The site on this bacterial PIN domain-containing protein posed a mixed chemical problem: its helices presented aromatic and aliphatic side chains among acids and bases. A binder had to cover greasy surface without stranding nearby charges.

The target sequence was: MSEANGTYFIDTNIWLYAFFQTESGTNKQKIARSLIENKNVVVSTQVINEVCVNLIKKALMSETEIQPLIQDFYTRYQVIEFNCQILMNASRLRQSYNLSFWDSLFVACALEAGVETLYSEDMQNGLIVSEHLRIVNPFEPSEG

The starting design, an 85-residue minibinder, was: SEEEKAKKIMNKAIVLYNLIMLILPRIKKLKENGDDDDDDKSEISFLKSRVKSLTKKYKRNKKKYKKYAKNNDDFDDIFDDFWDR

In silico complex, binder last:
């Protein structure tokens, strides 16, 4: 994959592939690592919380190990925090698209950040939201 | 269970390794950008300290995992390439 242009939102599962798998184990780890090495990544506090829960529960990470990771997210990436407008937009998105409750919040945060791409394994690959945000499964082979 | 504990030790070592691998290129890039910026020197020092701490924990958990994997062949097959890096 060539250098990613612009800014994109990355949902939780991609972070989990980057952290919990070995490069020799799956191609997904290599793809996920390539995406998160880009400085122009956007996440939400929901993504950070879900990563931390998995690190604590599945990898026995201590809170003193978690604290620097939280700081890494805020230092390296753009972090979108929930607010009333995001919650309202997520609700409107659930009226207009077949999105789950939590997926709509990822989409609303991506729209707030103004990104053109949301990388997700679990959402509908190729869905275009609000005429400019494309949901892309980075693990599926694609012509585009 | 003992298998669940071993899996969590293995997971921790993998996470620590992957965190180190994400930080090392950042240090290299900052050094290549030049030495005139005090903020870059501060960040390099912070990241180096972070890598040192992560490496110590990685080595400890890798050793625990290899001792367990030596006694359980199924785990060896999954991560042989990872540990040889």
């Amino acid at each position: 994959m060539s250098e990613a242009n612009g800014t994109y939102f990355i949902d939780t599962n991609i972070w989990l592939y980057a952290f919990f798998q070995t490069e020799s184990g799956t191609n997904k780890q290599k793809i996920a690592r390539s995406l998160i090495e880009n400085k122009n990544v956007v996440v939400s506090t929901q993504v950070i919380n879900e990563v931390c829960v998995n690190l604590i529960k599945k990898a026995l990470m201590s809170e003193t190990e978690i604290q620097p990771l939280i700081q890494d997210f805020y230092t390296r990436y753009q972090v979108i925090e929930f607010n009333c407008q995001i919650l309202m937009n997520a609700s409107r998105l659930r009226q207009s698209y077949n999105l789950s409750f939590w997926d709509s919040l990822f989409v609303a945060c991506a729209l707030e950040a103004g990104v053109e791409t949301l990388y997700s394994e679990d959402m509908q690959n190729g869905l275009i939201v609000s005429e400019h945000l494309r949901i892309v499964n980075p693990f599926e082979p694609s012509e585009g | 269970s003992e298998e669940e504990k071993a899996k969590k030790i293995m997971n921790k070592a993998i996470v620590l390794y992957n965190l180190i691998m994400l930080i090392l290129p950042r240090i290299k890039k900052l050094k290549e950008n030049g030495d005139d910026d005090d903020d870059d020197k501060s960040e390099i020092s912070f990241l180096k300290s972070r890598v040192k701490s992560l490496t110590k924990k990685y080595k400890r958990n890798k050793k625990k995992y290899k001792k367990y994997a030596k006694n359980n062949d199924d785990f060896d097959d999954i991560f042989d390439d990872f540990w040889d890096r």

None of these binders was made or assayed, so all structures and outcomes are computed predictions. Each mutant was compared with the parent sequence, the best design up to that point. Swapped residues are always the binder's, and the partners listed for them are the target's.

The first mutant combined Val15 to Leu with Arg50 to Gln. Val15, on the binder's first helix, sat against Phe19, Phe20, Leu55 and Met61; Arg50, on the second, lay on Pro68 and formed a salt bridge with Asp72. The predicted effect was strongly negative. The model could not place this binder reliably, so neither crowding nor the missing charge could be singled out.

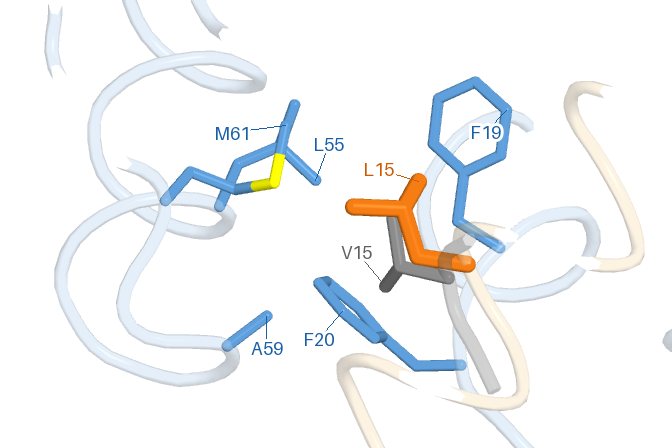
Val15 to Leu near target Phe19, Phe20, Leu55 and Met61, with the old side chain gray, the new one orange and the target's residues blue. Here and below, any dashes link polar atoms that lie close in one sampled model; some don't hold up in repeat predictions, and the text doesn't count them.

Leu22 to Trp came with Phe46 to Tyr. Leu22 touched Ile36 and Glu37, while Phe46 had no lasting partner. This mutant ranked better and became the parent sequence. Trp22 lay against Trp15, Phe19, Ile36, Leu69, Asp72, Arg76 and Tyr77, hydrogen-bonding to Tyr77 and, through the backbone, to Arg76. Tyr46 only grazed Pro68 and Asp72. The broad indole probably supplied most of the gain by filling an aromatic hollow, although it was not tried alone.

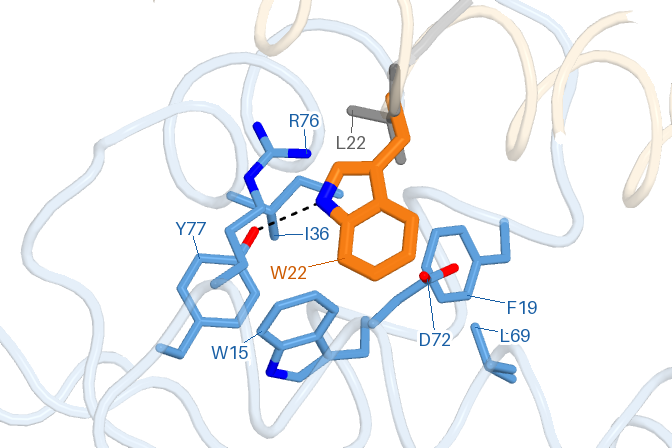
Leu22 to Trp among target Trp15, Phe19, Ile36, Arg76 and Tyr77.

Arg50 to Ser and Lys57 to Arg altered the second-helix residues that formed salt bridges with Asp72 and Glu65, respectively. By the model, the mutant was less likely to bind. Arg57 kept its bridge, but Ser50 lost touch with the target, making it the likelier cause.

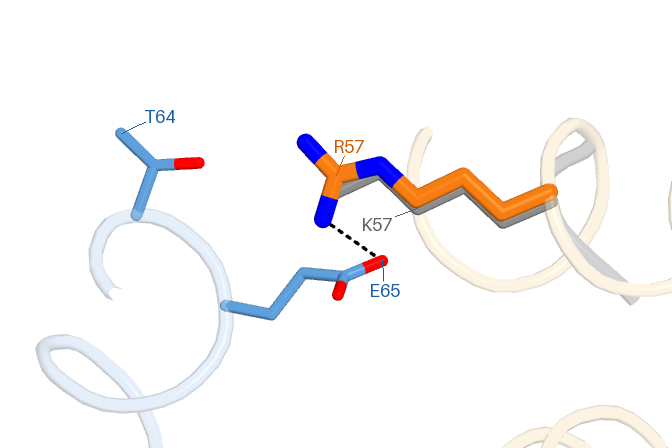
Lys57 to Arg beside target Thr64 and Glu65.

Lys8 to Glu was paired with Glu43 to Gln. Lys8 rested on Lys58 and Leu60 and hydrogen-bonded to the backbone of target Lys57; Glu43 brushed Thr75. The pair ranked worse. Glu8 retained only Leu60, and Gln43 had no steady partner. A carboxylate cannot donate a hydrogen bond to a backbone carbonyl, which may have outweighed any attraction to the target's lysines.

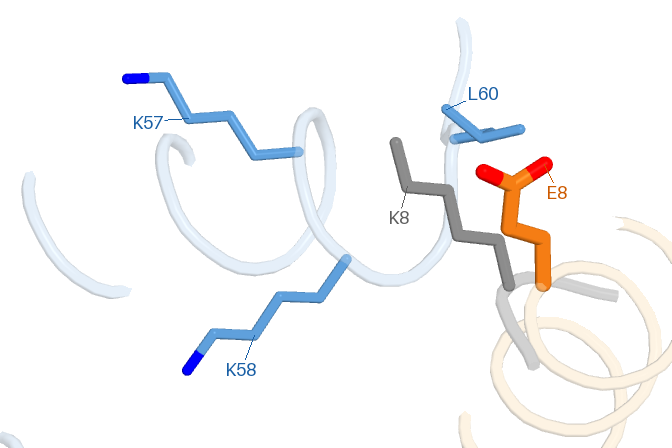
Lys8 to Glu beside target Lys57, Lys58 and Leu60.

Another mutant carried Asn11 to Asp and Ile78 to Val. Asn11 touched Phe20 and Ala59 and hydrogen-bonded to the Lys58 backbone, while Ile78, on the third helix, met Thr22. The predicted effect was negative. Asp11 merely skimmed Lys58, plausibly for want of the amide's hydrogen-bond donor, and the shorter Val78 no longer held Thr22.

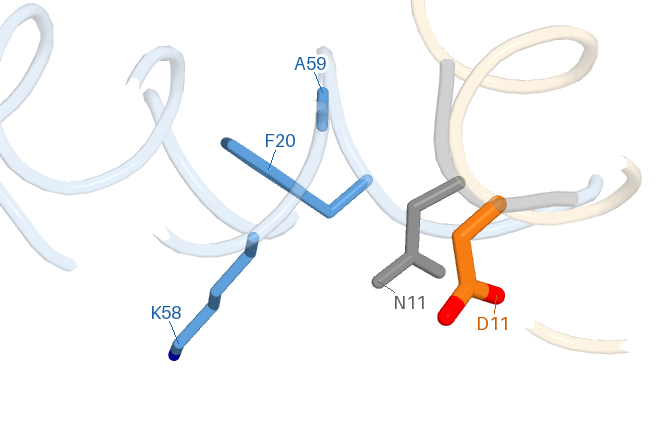
Asn11 to Asp near target Phe20, Lys58 and Ala59.

Val15 to Tyr and Met21 to Gln replaced a residue now touching Phe20 and Leu55 and another lying along Arg33. The mutant ranked far worse. Gln21 stayed on Arg33, while Tyr15 met Phe19, Leu55 and Met61 instead of its former partners as a set. The binder's Leu19, Trp22 and Lys57 also lost contacts, suggesting that the ring wedged the surfaces apart.

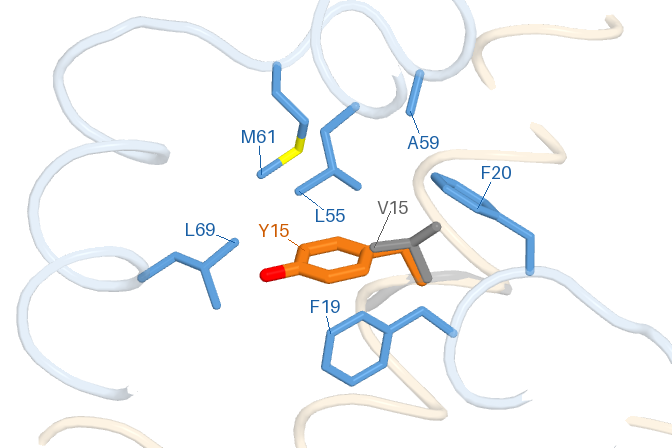
Val15 to Tyr near target Phe19, Phe20, Leu55 and Met61.

Val15 to Met, at that same Phe20 and Leu55 patch, accompanied Pro25 to Lys, where the proline grazed Glu37. The model made binding much less likely. Lys25 gained a salt bridge with Glu37, but Met15 traded Phe20 for Phe19 and Met61, and the binder's Asn11, Asn18 and Leu19 shed contacts. Even a flexible chain seemed a poor substitute for compact valine.

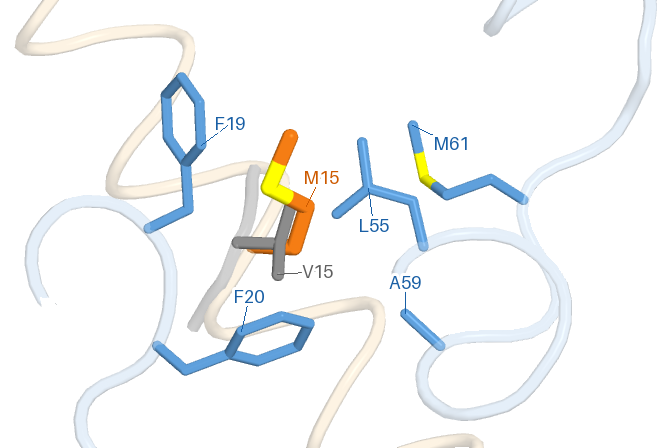
Val15 to Met near target Phe19, Phe20, Leu55 and Met61.

Met21 to Trp and Trp22 to Asp changed the residue along Arg33 and the one in the aromatic hollow. Their predicted effect was negative. Trp21 found no stable contact. Asp22 formed a salt bridge with Arg76 but sat near the like-charged Asp72, and the ion pair apparently could not repay the lost packing.

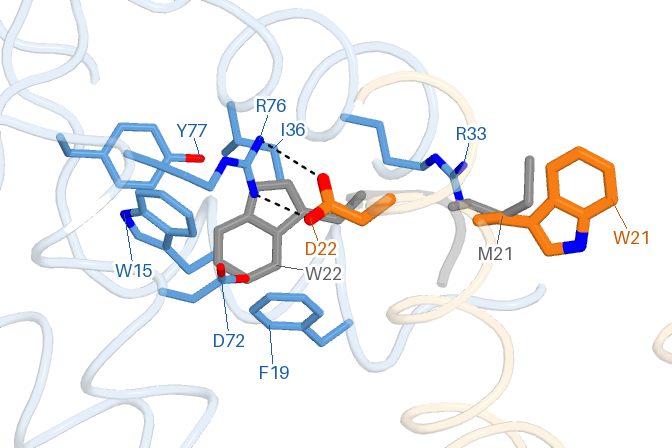
Trp22 to Asp and Met21 to Trp near target Trp15, Phe19, Arg33, Asp72 and Arg76.

Leu19 to Met was tried with Arg50 to Leu. Leu19 touched Phe19, and Arg50 still met Pro68 and Asp72. This mutant ranked worse. Met19 extended to Met61 and Leu69 while keeping Phe19, and Leu50 held only Pro68. Losing the Asp72 salt bridge may have cost more than the added packing returned.

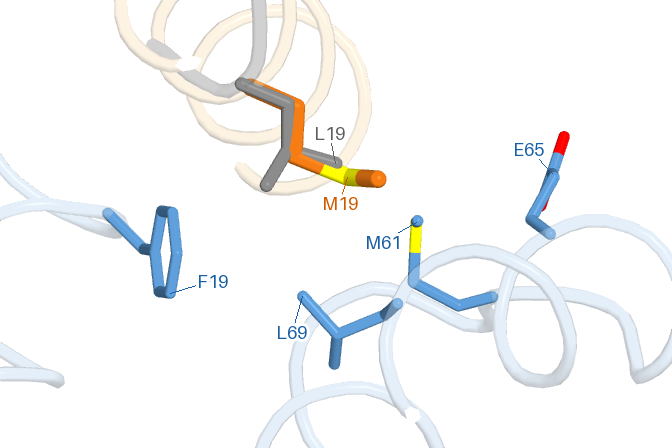
Leu19 to Met near target Phe19, Met61 and Leu69.

Trp22 to Tyr and Arg50 to Met revisited the hollow and the Asp72 bridge together. The predicted effect was negative and large. Tyr22 kept much of the aromatic packing and hydrogen-bonded to Arg76 and Tyr77, but missed Leu69 and Asp72. Met50 lay on Pro68 and Leu69 with no charge to offer. The binder's Asn11 also lost its contacts, hinting at a wider shift.

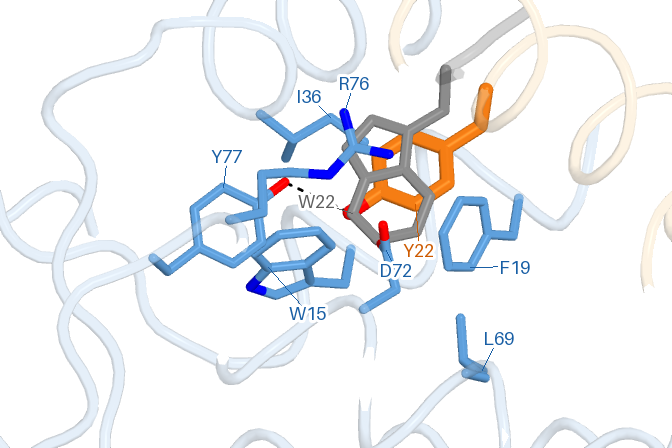
Trp22 to Tyr among target Trp15, Phe19, Ile36, Arg76 and Tyr77.

Trp22 to Glu, again in the hollow, came with Arg26 to Gln, where the arginine lightly touched Arg76. The mutant was less likely to bind, by the model. Gln26 settled against Arg76 and Glu22 formed a salt bridge with it, but the indole's packing was gone. As with aspartate, charge seemed a poor exchange for buried surface.

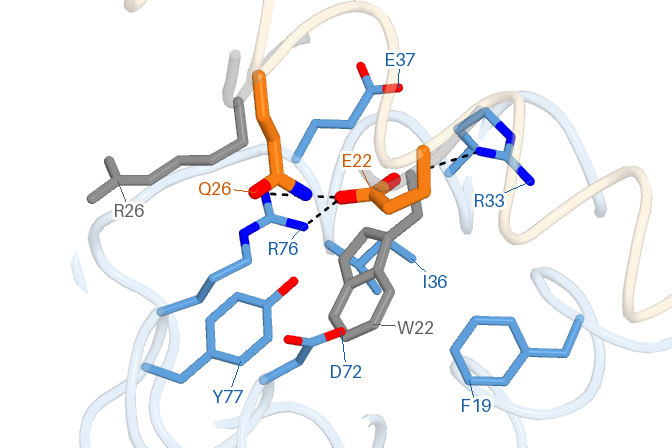
Trp22 to Glu and Arg26 to Gln near target Phe19, Ile36, Asp72 and Arg76.

Lys8 to Asp was joined by Ile23 to Leu. Lys8 met target Lys57, Lys58 and Leu60, while Ile23 skimmed Asp72 and Arg76. The result ranked worse. Leu23 only brushed Asp72, and Asp8, like glutamate before it, kept just Leu60, again pointing to the lost backbone hydrogen bond and packing.

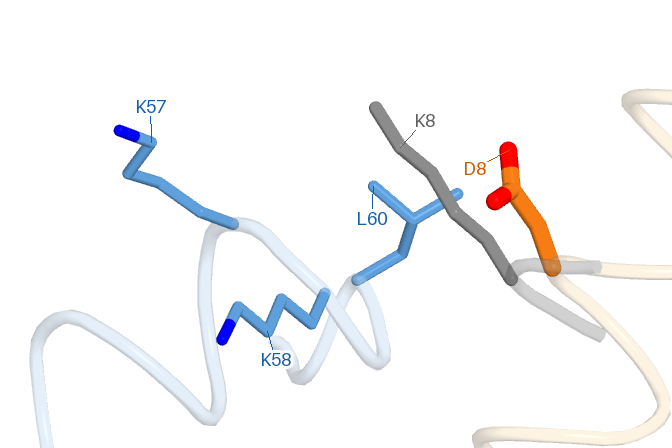
Lys8 to Asp beside target Lys57, Lys58 and Leu60.

Pro25 to Ala and Arg26 to Phe replaced residues in light contact with Glu37 and Arg76, respectively. The predicted effect was about neutral, and the parent sequence stayed. Ala25 and Phe26 sat more firmly on those partners, so extra contact at this edge evidently added little.

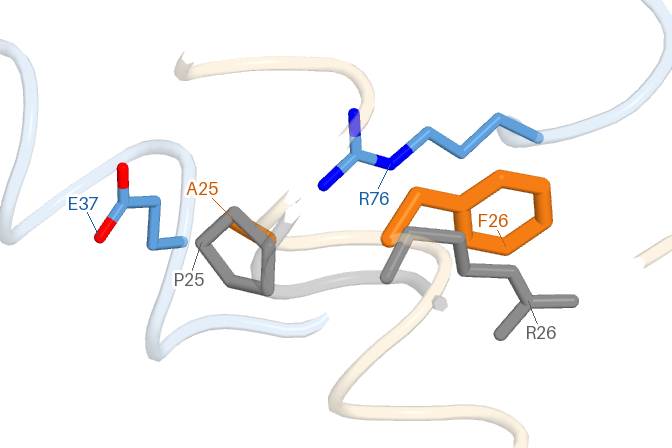
Arg26 to Phe and Pro25 to Ala beside target Glu37 and Arg76.

Asn11 to Pro and Arg26 to His changed the residue bonded to the Lys58 backbone and the one grazing Arg76. The model judged this mutant less likely to bind. His26 rested on Arg76, but Pro11 made only faint contact with Lys58 and Ala59. Proline lacks the side-chain amide and can distort a helix, making it the stronger suspect.

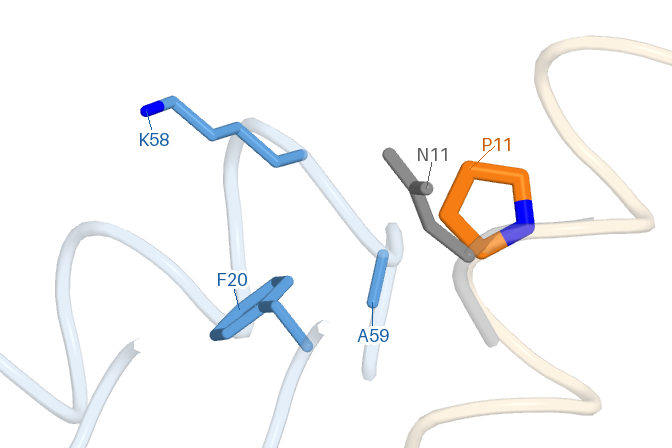
Asn11 to Pro near target Phe20, Lys58 and Ala59.

Leu19 to Lys and Ile78 to Val altered contacts with Phe19 and Thr22, respectively. The predicted effect was negative. Lys19 left Phe19 for a salt bridge with Asp72, the binder's Arg50 came off Pro68, and Val78 again lacked a steady partner. A charge probably suited this greasy spot poorly.

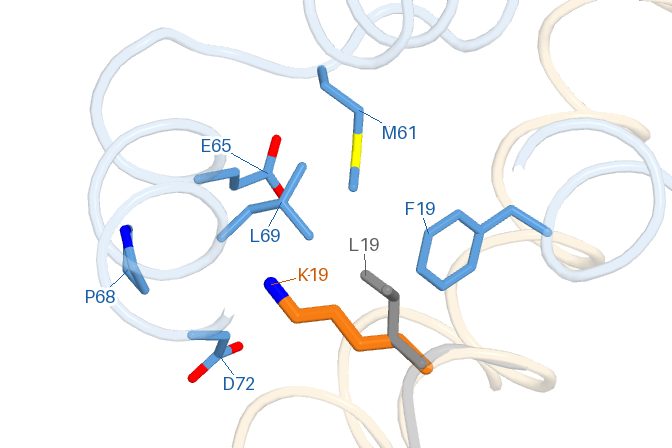
Leu19 to Lys near target Phe19, Leu69 and Asp72.

Val15 to Ala and Trp22 to Phe shrank the side chains at the Phe20 and Leu55 patch and in the hollow. The mutant ranked far worse. Ala15 only brushed Phe19, Leu55 and Ala59, while Phe22 lost Leu69, Asp72 and the hydrogen bond to Tyr77. Both sites were probably underfilled.

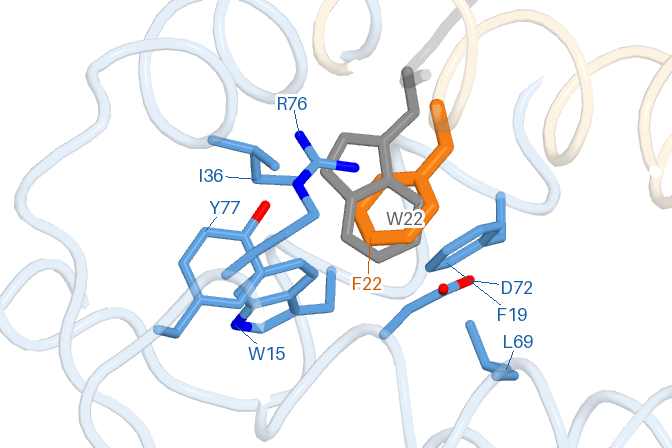
Trp22 to Phe among target Trp15, Phe19, Ile36, Arg76 and Tyr77.

Leu19 to Met returned alongside Ile23 to His. Leu19 touched Phe19, and Ile23 grazed Asp72 and Arg76. The predicted effect was positive, and both swaps were kept. Met19 lay against Phe19, Leu55 and Leu69, while His23 met and hydrogen-bonded to both Asp72 and Arg76. An imidazole can donate and accept hydrogen bonds, which likely suited this acid and base pair. The binder's Arg50 was intact here, unlike in the earlier Met19 mutant, but neither swap was isolated.

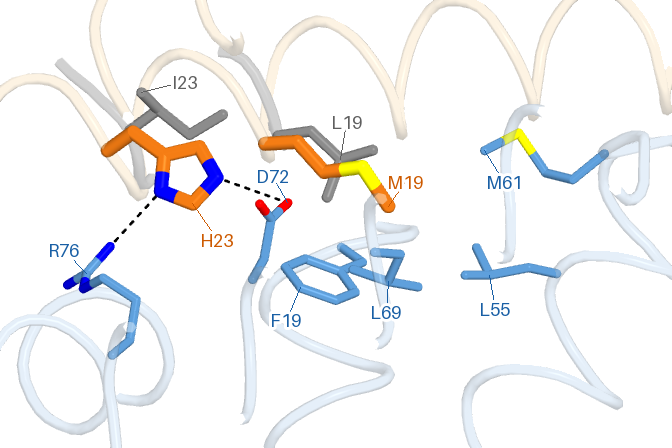
Leu19 to Met and Ile23 to His near target Phe19, Leu55, Leu69, Asp72 and Arg76.

That mutant was the best overall, ranking far better than the start with a confidently predicted interface. It carried Leu19 to Met, Leu22 to Trp, Ile23 to His and Phe46 to Tyr, and its Tyr46 now hydrogen-bonded to Asp72 and the Pro68 backbone.

The final sequence was: SEEEKAKKIMNKAIVLYNMIMWHLPRIKKLKENGDDDDDDKSEISYLKSRVKSLTKKYKRNKKKYKKYAKNNDDFDDIFDDFWDR

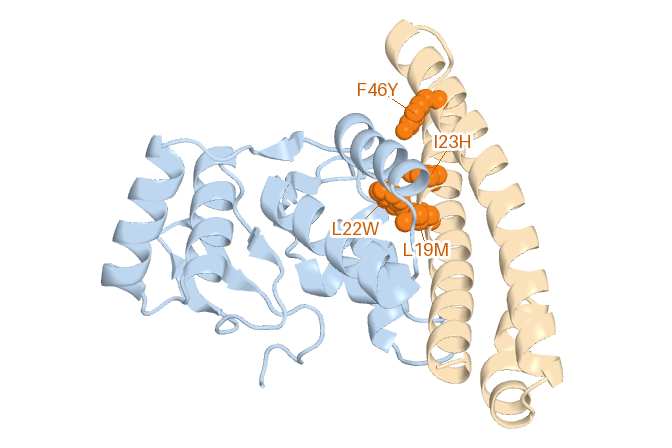
The final complex, with the target pale blue, the binder pale orange and the side chains that differ from the start as orange spheres.

Although swaps always came in pairs, the predictions favored a consistent pattern. The binder's first helix carried the hydrophobic center: compact valine at 15 against target Phe20 and Leu55, a nonpolar chain such as methionine at 19 against Phe19, and tryptophan at 22 in the hollow by Trp15 and Tyr77. Around it, they favored Lys8 and Asn11 as hydrogen-bond partners for the target backbone, and His23, Tyr46 and Arg50 around target Asp72. Binder positions 25 and 26 appeared more tolerant. The predictions argued against resizing Val15, shrinking Trp22, removing the charge of Arg50, placing acids at 8 or 11, and trading packing at 19 or 22 for a salt bridge.